# A nanobody against bacterial ADP-ribosylation/crystallin J1

Target sequence: MNTKTLYRPVGPRELKLIEESGWKAFPPRLPEQPIFYPVMNEEYAIQIARDWNVAASGSGFVTRFDVDAEFLIRYGEQVVGGNVHRELWVPAEELEEFNRHIVGSIEVTQSFFPSPEGAEQQSPGQATKERSPGEEVKDG

Starting nanobody: QVQLQESGGGLVQAGGSLRLSCVASGRTISDDMVVWFRQAPGKERKFVAAIGEDSTRYAESVKGRFTISRDNAKNTVHLQMNSLKPEDTAVYYCHSEDRWRGEGYWGKGTQVTVSS

Structure prediction before any mutation:
Amino acid sequence: MNTKTLYRPVGPRELKLIEESGWKAFPPRLPEQPIFYPVMNEEYAIQIARDWNVAASGSGFVTRFDVDAEFLIRYGEQVVGGNVHRELWVPAEELEEFNRHIVGSIEVTQSFFPSPEGAEQQSPGQATKERSPGEEVKDG
Amino acid sequence: QVQLQESGGGLVQAGGSLRLSCVASGRTISDDMVVWFRQAPGKERKFVAAIGEDSTRYAESVKGRFTISRDNAKNTVHLQMNSLKPEDTAVYYCHSEDRWRGEGYWGKGTQVTVSS
């Protein structure tokens, strides 16, 4: 079986829901957010998790997961800025089926938090300052 | 108040064409992800086509027949539907998403009916 590795930057609420699924599934989309956006490379997910999720939600996490490569043929890769900014557009009604084609578990590969007291600062990244279309379920 | 209004639906014979429009007011949608969905009677709403800033995606069932496009000067997204089939009969909805605020807006829908 051939798989493709995908990534998704998430905030703490979506991460909790992934954990509650047993690390097997992404949660359903809210009605106002009818597209699920997995990304094609970890650097893009890191940019969103570090730079957007921390600011918007208090913390950010990069998830990694493998999907049946044959299933993914139905989704065309979308470029939303520079070459590293590649993602898929999965309609919400297809997410349940998408989850069934995840092979193995969803894993957290990176975690980002605000600096609480000015301890070791991470150097500014050399990452592209292009559009960052990160998205997660809003905290209510 | 953000509003999306679809237009261009109607009754058409199989093999014919229609052009749908989704006009936004109350916000500029030029940077939004804009998506057409459709819902046939008794069925769930289904993805048809999407347009982002530089990219488009189509459901397999409409690929080659439908074209989504954007006219930012008129704050409008279009869906050109050619070679229509009876199975394209549905209410068509547009949706515009402000990805960075996590907000989305649905239009009220326009009926498309394709007779054989």

The site consists largely of loops. Target P34, I35, Y37, V80, W89 and P91 offer nonpolar surface, E87 adds a negative charge, and Y44, I48 and W52 lie in helix. Both chains are numbered sequentially, without an antibody scheme, and residues below belong to the binder unless marked as the target's. The structures are computed, and every binding outcome is inferred from them rather than measured.

## The CDR2 edge

Against the target, T56->A makes for a worse predicted binder than the starting design. T56 only grazes target Q78 and W89, and alanine keeps no stable contact. The pose shifts and R99 leaves target P133, so the threonine may help position the nanobody.

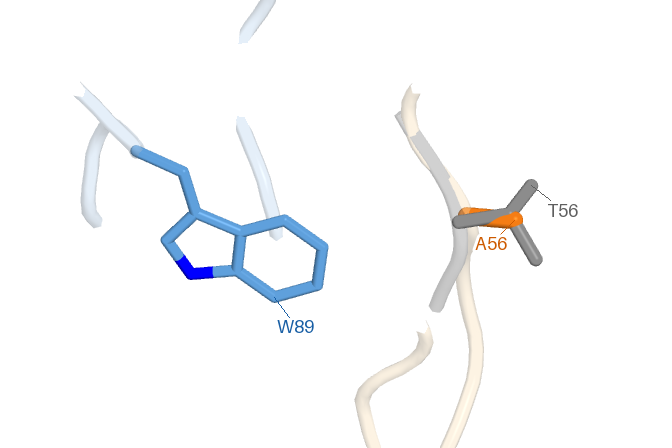
T56->A near target W89, with the old side chain gray, the new one orange and the target blue. Throughout, dashed lines are the polar contacts of just the one model drawn; the text counts only contacts that most of the models share.

Judged against the starting design, the T56->W + R57->N + E97->W variant's predicted hold is far looser. Originally, R57 lies against target Y75 and W89, and E97 hydrogen-bonds to target Y37. The variant cannot be placed reliably, so its contacts are unknown and no single substitution can be blamed.

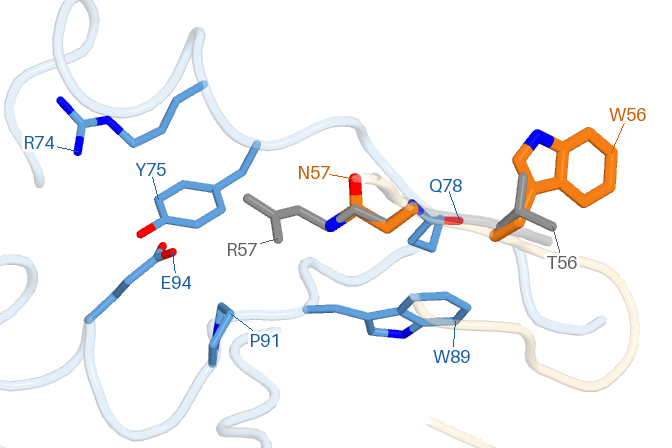
R57->N + T56->W laid onto the earlier pose, near target Y75, Q78 and W89.

The R57->Y variant is expected to lose affinity. Tyrosine keeps the contact with target Y75 but trades target W89 for P91. Although F47 gains target I35, arginine's long, flexible reach to the tryptophan appears to be worth more. The starting design remains the current lead.

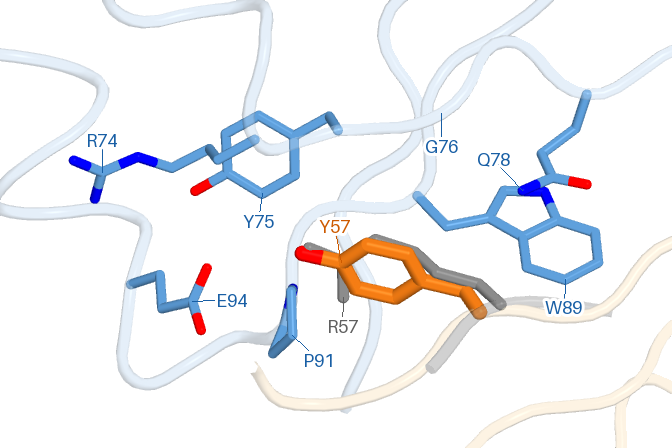
R57->Y among target Y75, W89 and P91.

## The CDR3 loop

In the model, E97->S + W100->R engages the target more strongly and becomes the current lead. Serine gives up the hydrogen bond to target Y37 but removes a negative charge near target E135. W100 rests on target S132 and P133, whereas R100 makes backbone-mediated hydrogen bonds with target W52 and K129, despite the like charge of target R131 nearby. R99 also gains hydrogen bonds to target S132. Either substitution could supply the benefit.

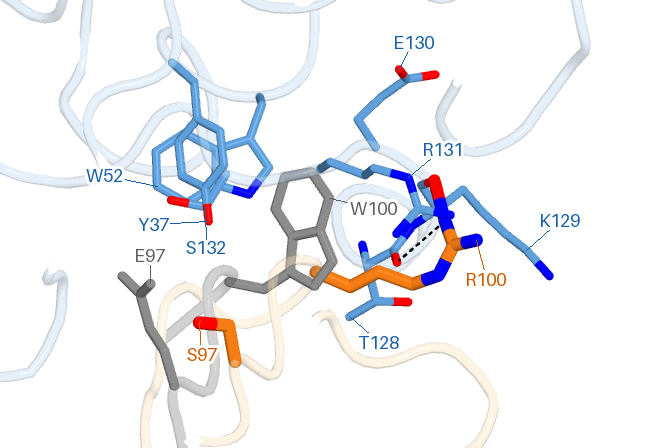
E97->S + W100->R with target Y37, W52, K129 and R131.

Predicted binding of the R101->F variant is severely impaired. R101 has no persistent partner, while phenylalanine reaches target I48. The pose shifts, breaking the salt bridge from E53 to target R131 and hydrogen bonds from R99 and R100. The new nonpolar contact probably cannot repay that rearrangement.

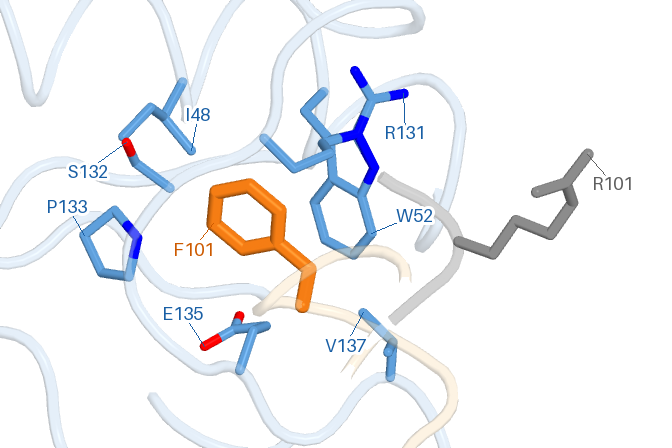
R101->F near target I48 and W52, with the old binder laid onto the new pose.

## The surface around target W89

G52->Y makes for a better predicted binder and is carried forward. Glycine in CDR2 scarcely reaches target W89, but the tyrosine ring covers both target V80 and W89, and F47 picks up target I35. Polar contacts from E53, S55 and R99 disappear, which suggests that burying this nonpolar patch outweighs them.

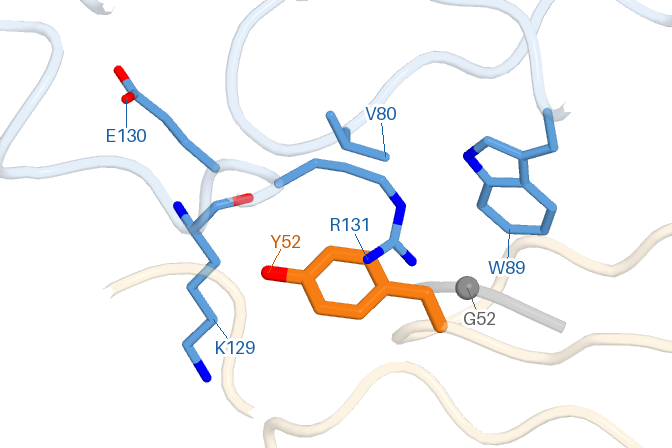
G52->Y beside target V80 and W89.

Compared with the current lead, the M33->I variant has a looser modelled hold. In the lead, this CDR1 methionine spans target I35, Y37 and W89. Isoleucine retains only the two aromatics, presumably because its shorter, branched side chain cannot stretch as far.

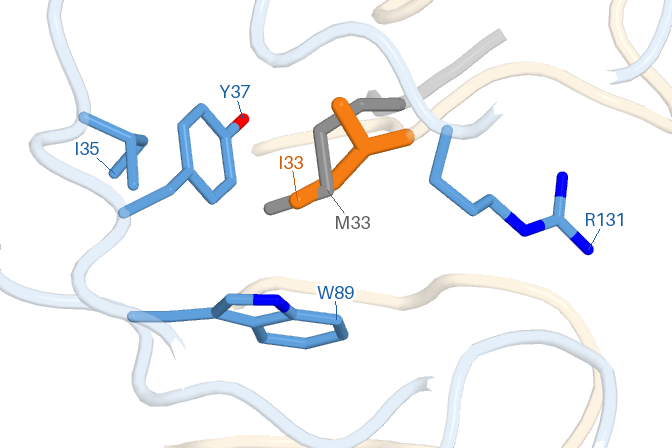
M33->I with target I35, Y37 and W89.

The D31->N + M33->L + Y52->W variant is predicted to lose affinity. Position 31 stays clear of the target, and the leucine and tryptophan keep their predecessors' partners. Only a backbone hydrogen bond from G102 to target Q33 is lost, so the contacts do not identify the responsible substitution.

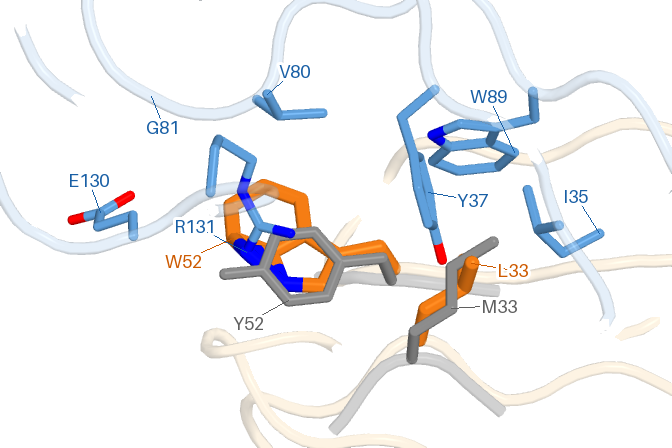
Y52->W + M33->L near target I35, Y37, V80 and W89.

## Across CDR2 and CDR3

As modelled, R100->P engages the target less strongly than the current lead. R100 at this stage leans on target W52; proline finds no lasting partner, and the bond from G102 to target Q33 also goes. Proline lacks an amide hydrogen and restricts the backbone, which may compound the loss of the long side chain.

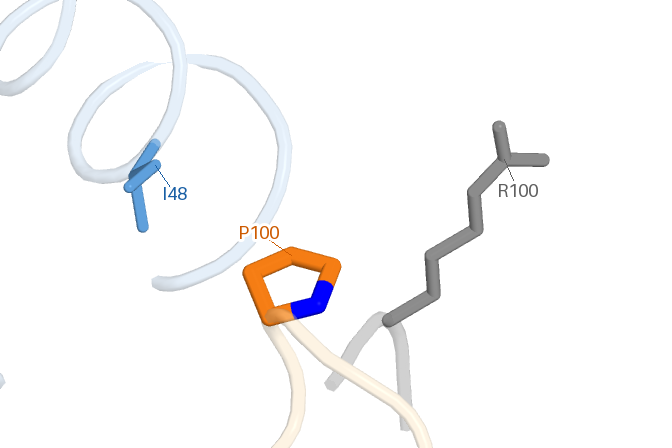
R100->P near target I48, with the old binder laid onto the new pose.

Predicted binding improves with E53->G + S55->A + D98->R, which becomes the current lead. Glycine drops a marginal contact with target V80 and G81. Alanine stays against target W89 but loses serine's hydrogen bond to the target V79 backbone, and position 98 has no regular partner before or after. These local changes do not explain the gain. It may be indirect, since R100 now lies against target Y37 and bonds to its backbone, although it also approaches the positive target R8.

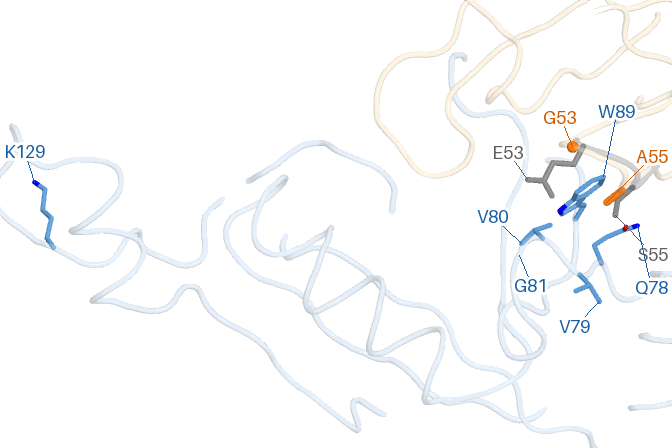
S55->A + E53->G near target V79, V80, G81 and W89.

Y52->F + S97->E + R98->D makes for an essentially unchanged binder in the prediction, and the current lead is kept. Phenylalanine covers target V80 and W89 as tyrosine does, suggesting that the hydroxyl is dispensable. Position 98 remains uninvolved. In a shifted pose, E97 packs and hydrogen-bonds with target Y37 while R100 releases it, so gains and losses may cancel.

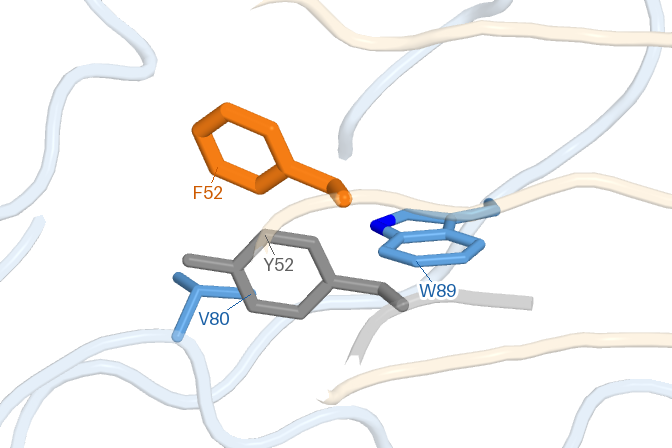
Y52->F beside target V80 and W89.

Judged against the current lead, the computed hold of R57->L + S97->N + G104->Y is far looser. Leucine touches target W89 and P91 but loses target Y75 and arginine's hydrogen bond to the target W89 backbone. N97 brushes target P34, and Y104 presses on target E32. The pose moves, separating V35 from target I35 and breaking the bond from H95 to the target E32 backbone. Either loop could be the source of the damage.

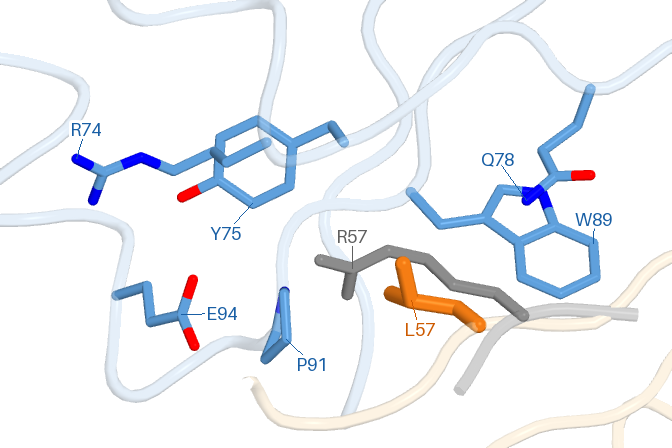
R57->L among target Y75, W89 and P91.

The Y52->R + G104->N variant is expected to lose a great deal of affinity. R52 keeps target W89 and forms a salt bridge with target E87, but leaves target V80. R57 gains a salt bridge with target E94. N104 meets target E32, while H95 and R100 lose hydrogen bonds to the target backbone. New ion pairs evidently do not compensate. Both replacements of G104 coincide with loss of the H95 bond, hinting that a side chain there crowds it.

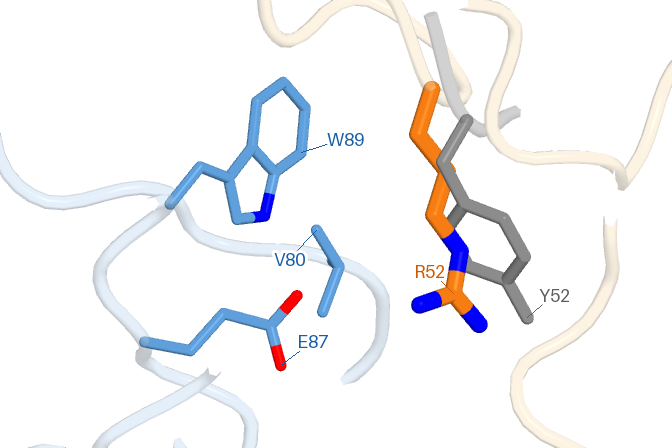
Y52->R with target V80, E87 and W89.

## Target Y37 and its neighbours

The T28->S + S97->M + R100->P variant is predicted to engage less strongly than the current lead. Position 28 stays out of contact, and methionine adds packing on target Y37. Proline touches target I48 and W52 but cannot reproduce R100's salt bridge with target E87 or its bond to the target Y37 backbone. The earlier result for proline alone makes it the likeliest cause.

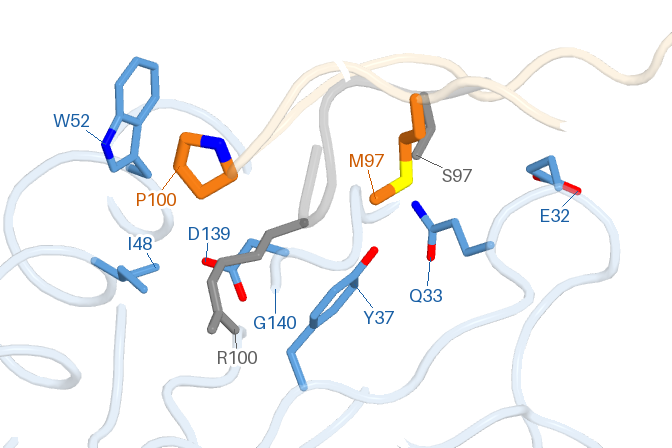
R100->P + S97->M near target Y37, I48 and W52.

Predicted binding of R101->F on this background is about unchanged, so the current lead stands. R101 now contacts target W52 and makes a backbone hydrogen bond with target Q33; phenylalanine lies against target I48 and W52. The earlier pose shift does not recur, suggesting that this substitution's cost depends on the surrounding sequence.

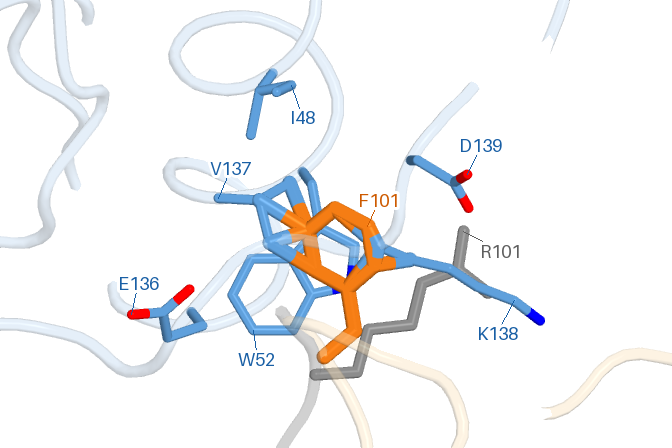
R101->F beside target I48 and W52.

M33->I + T56->K makes for a worse predicted binder. Lysine preserves the backbone hydrogen bond from position 56 to target Q78, while isoleucine again loses target I35. This echoes M33->I alone, though a contribution from lysine cannot be excluded.

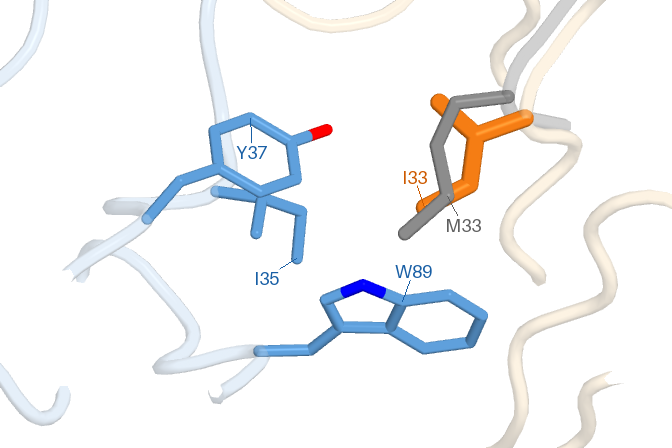
M33->I near target I35, Y37 and W89.

## The whole interface

The best design carries G52->Y + E53->G + S55->A + E97->S + D98->R + W100->R. It is predicted to bind far better than the start, with a confidently modelled interface.

Final sequence: QVQLQESGGGLVQAGGSLRLSCVASGRTISDDMVVWFRQAPGKERKFVAAIYGDATRYAESVKGRFTISRDNAKNTVHLQMNSLKPEDTAVYYCHSSRRRRGEGYWGKGTQVTVSS

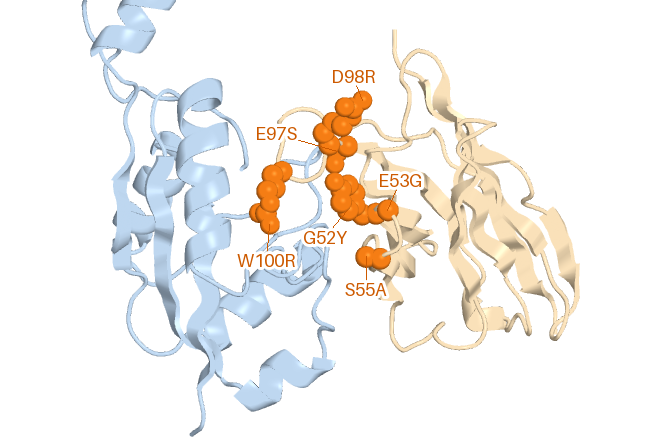
The final complex, with the target pale blue, the binder pale orange and side chains that differ from the start as orange spheres.

The predictions favor a binder that surrounds target W89. That means an aromatic ring at 52, tyrosine or probably phenylalanine, that also covers target V80; a flexible methionine at 33 that reaches target I35 and Y37; and arginine at 57, which combines packing with a hydrogen bond. Small residues at 53 and 55 suit this face, though their separate effects are unknown.

In CDR3, the favored design pairs R99 and R100 with target E87 and lays both against target Y37. Position 97 appears more permissive, and tolerance at 101 depends on context. V35, F37, F47, H95 and W106, none of them varied, hold the target loop from P31 to I35.

The predictions disfavor proline at 100, isoleucine at 33, alanine at 56 and replacement of R57. With less certainty, because the substitutions come in combinations, they also argue against a positive charge at 52 and anything larger than glycine at 104.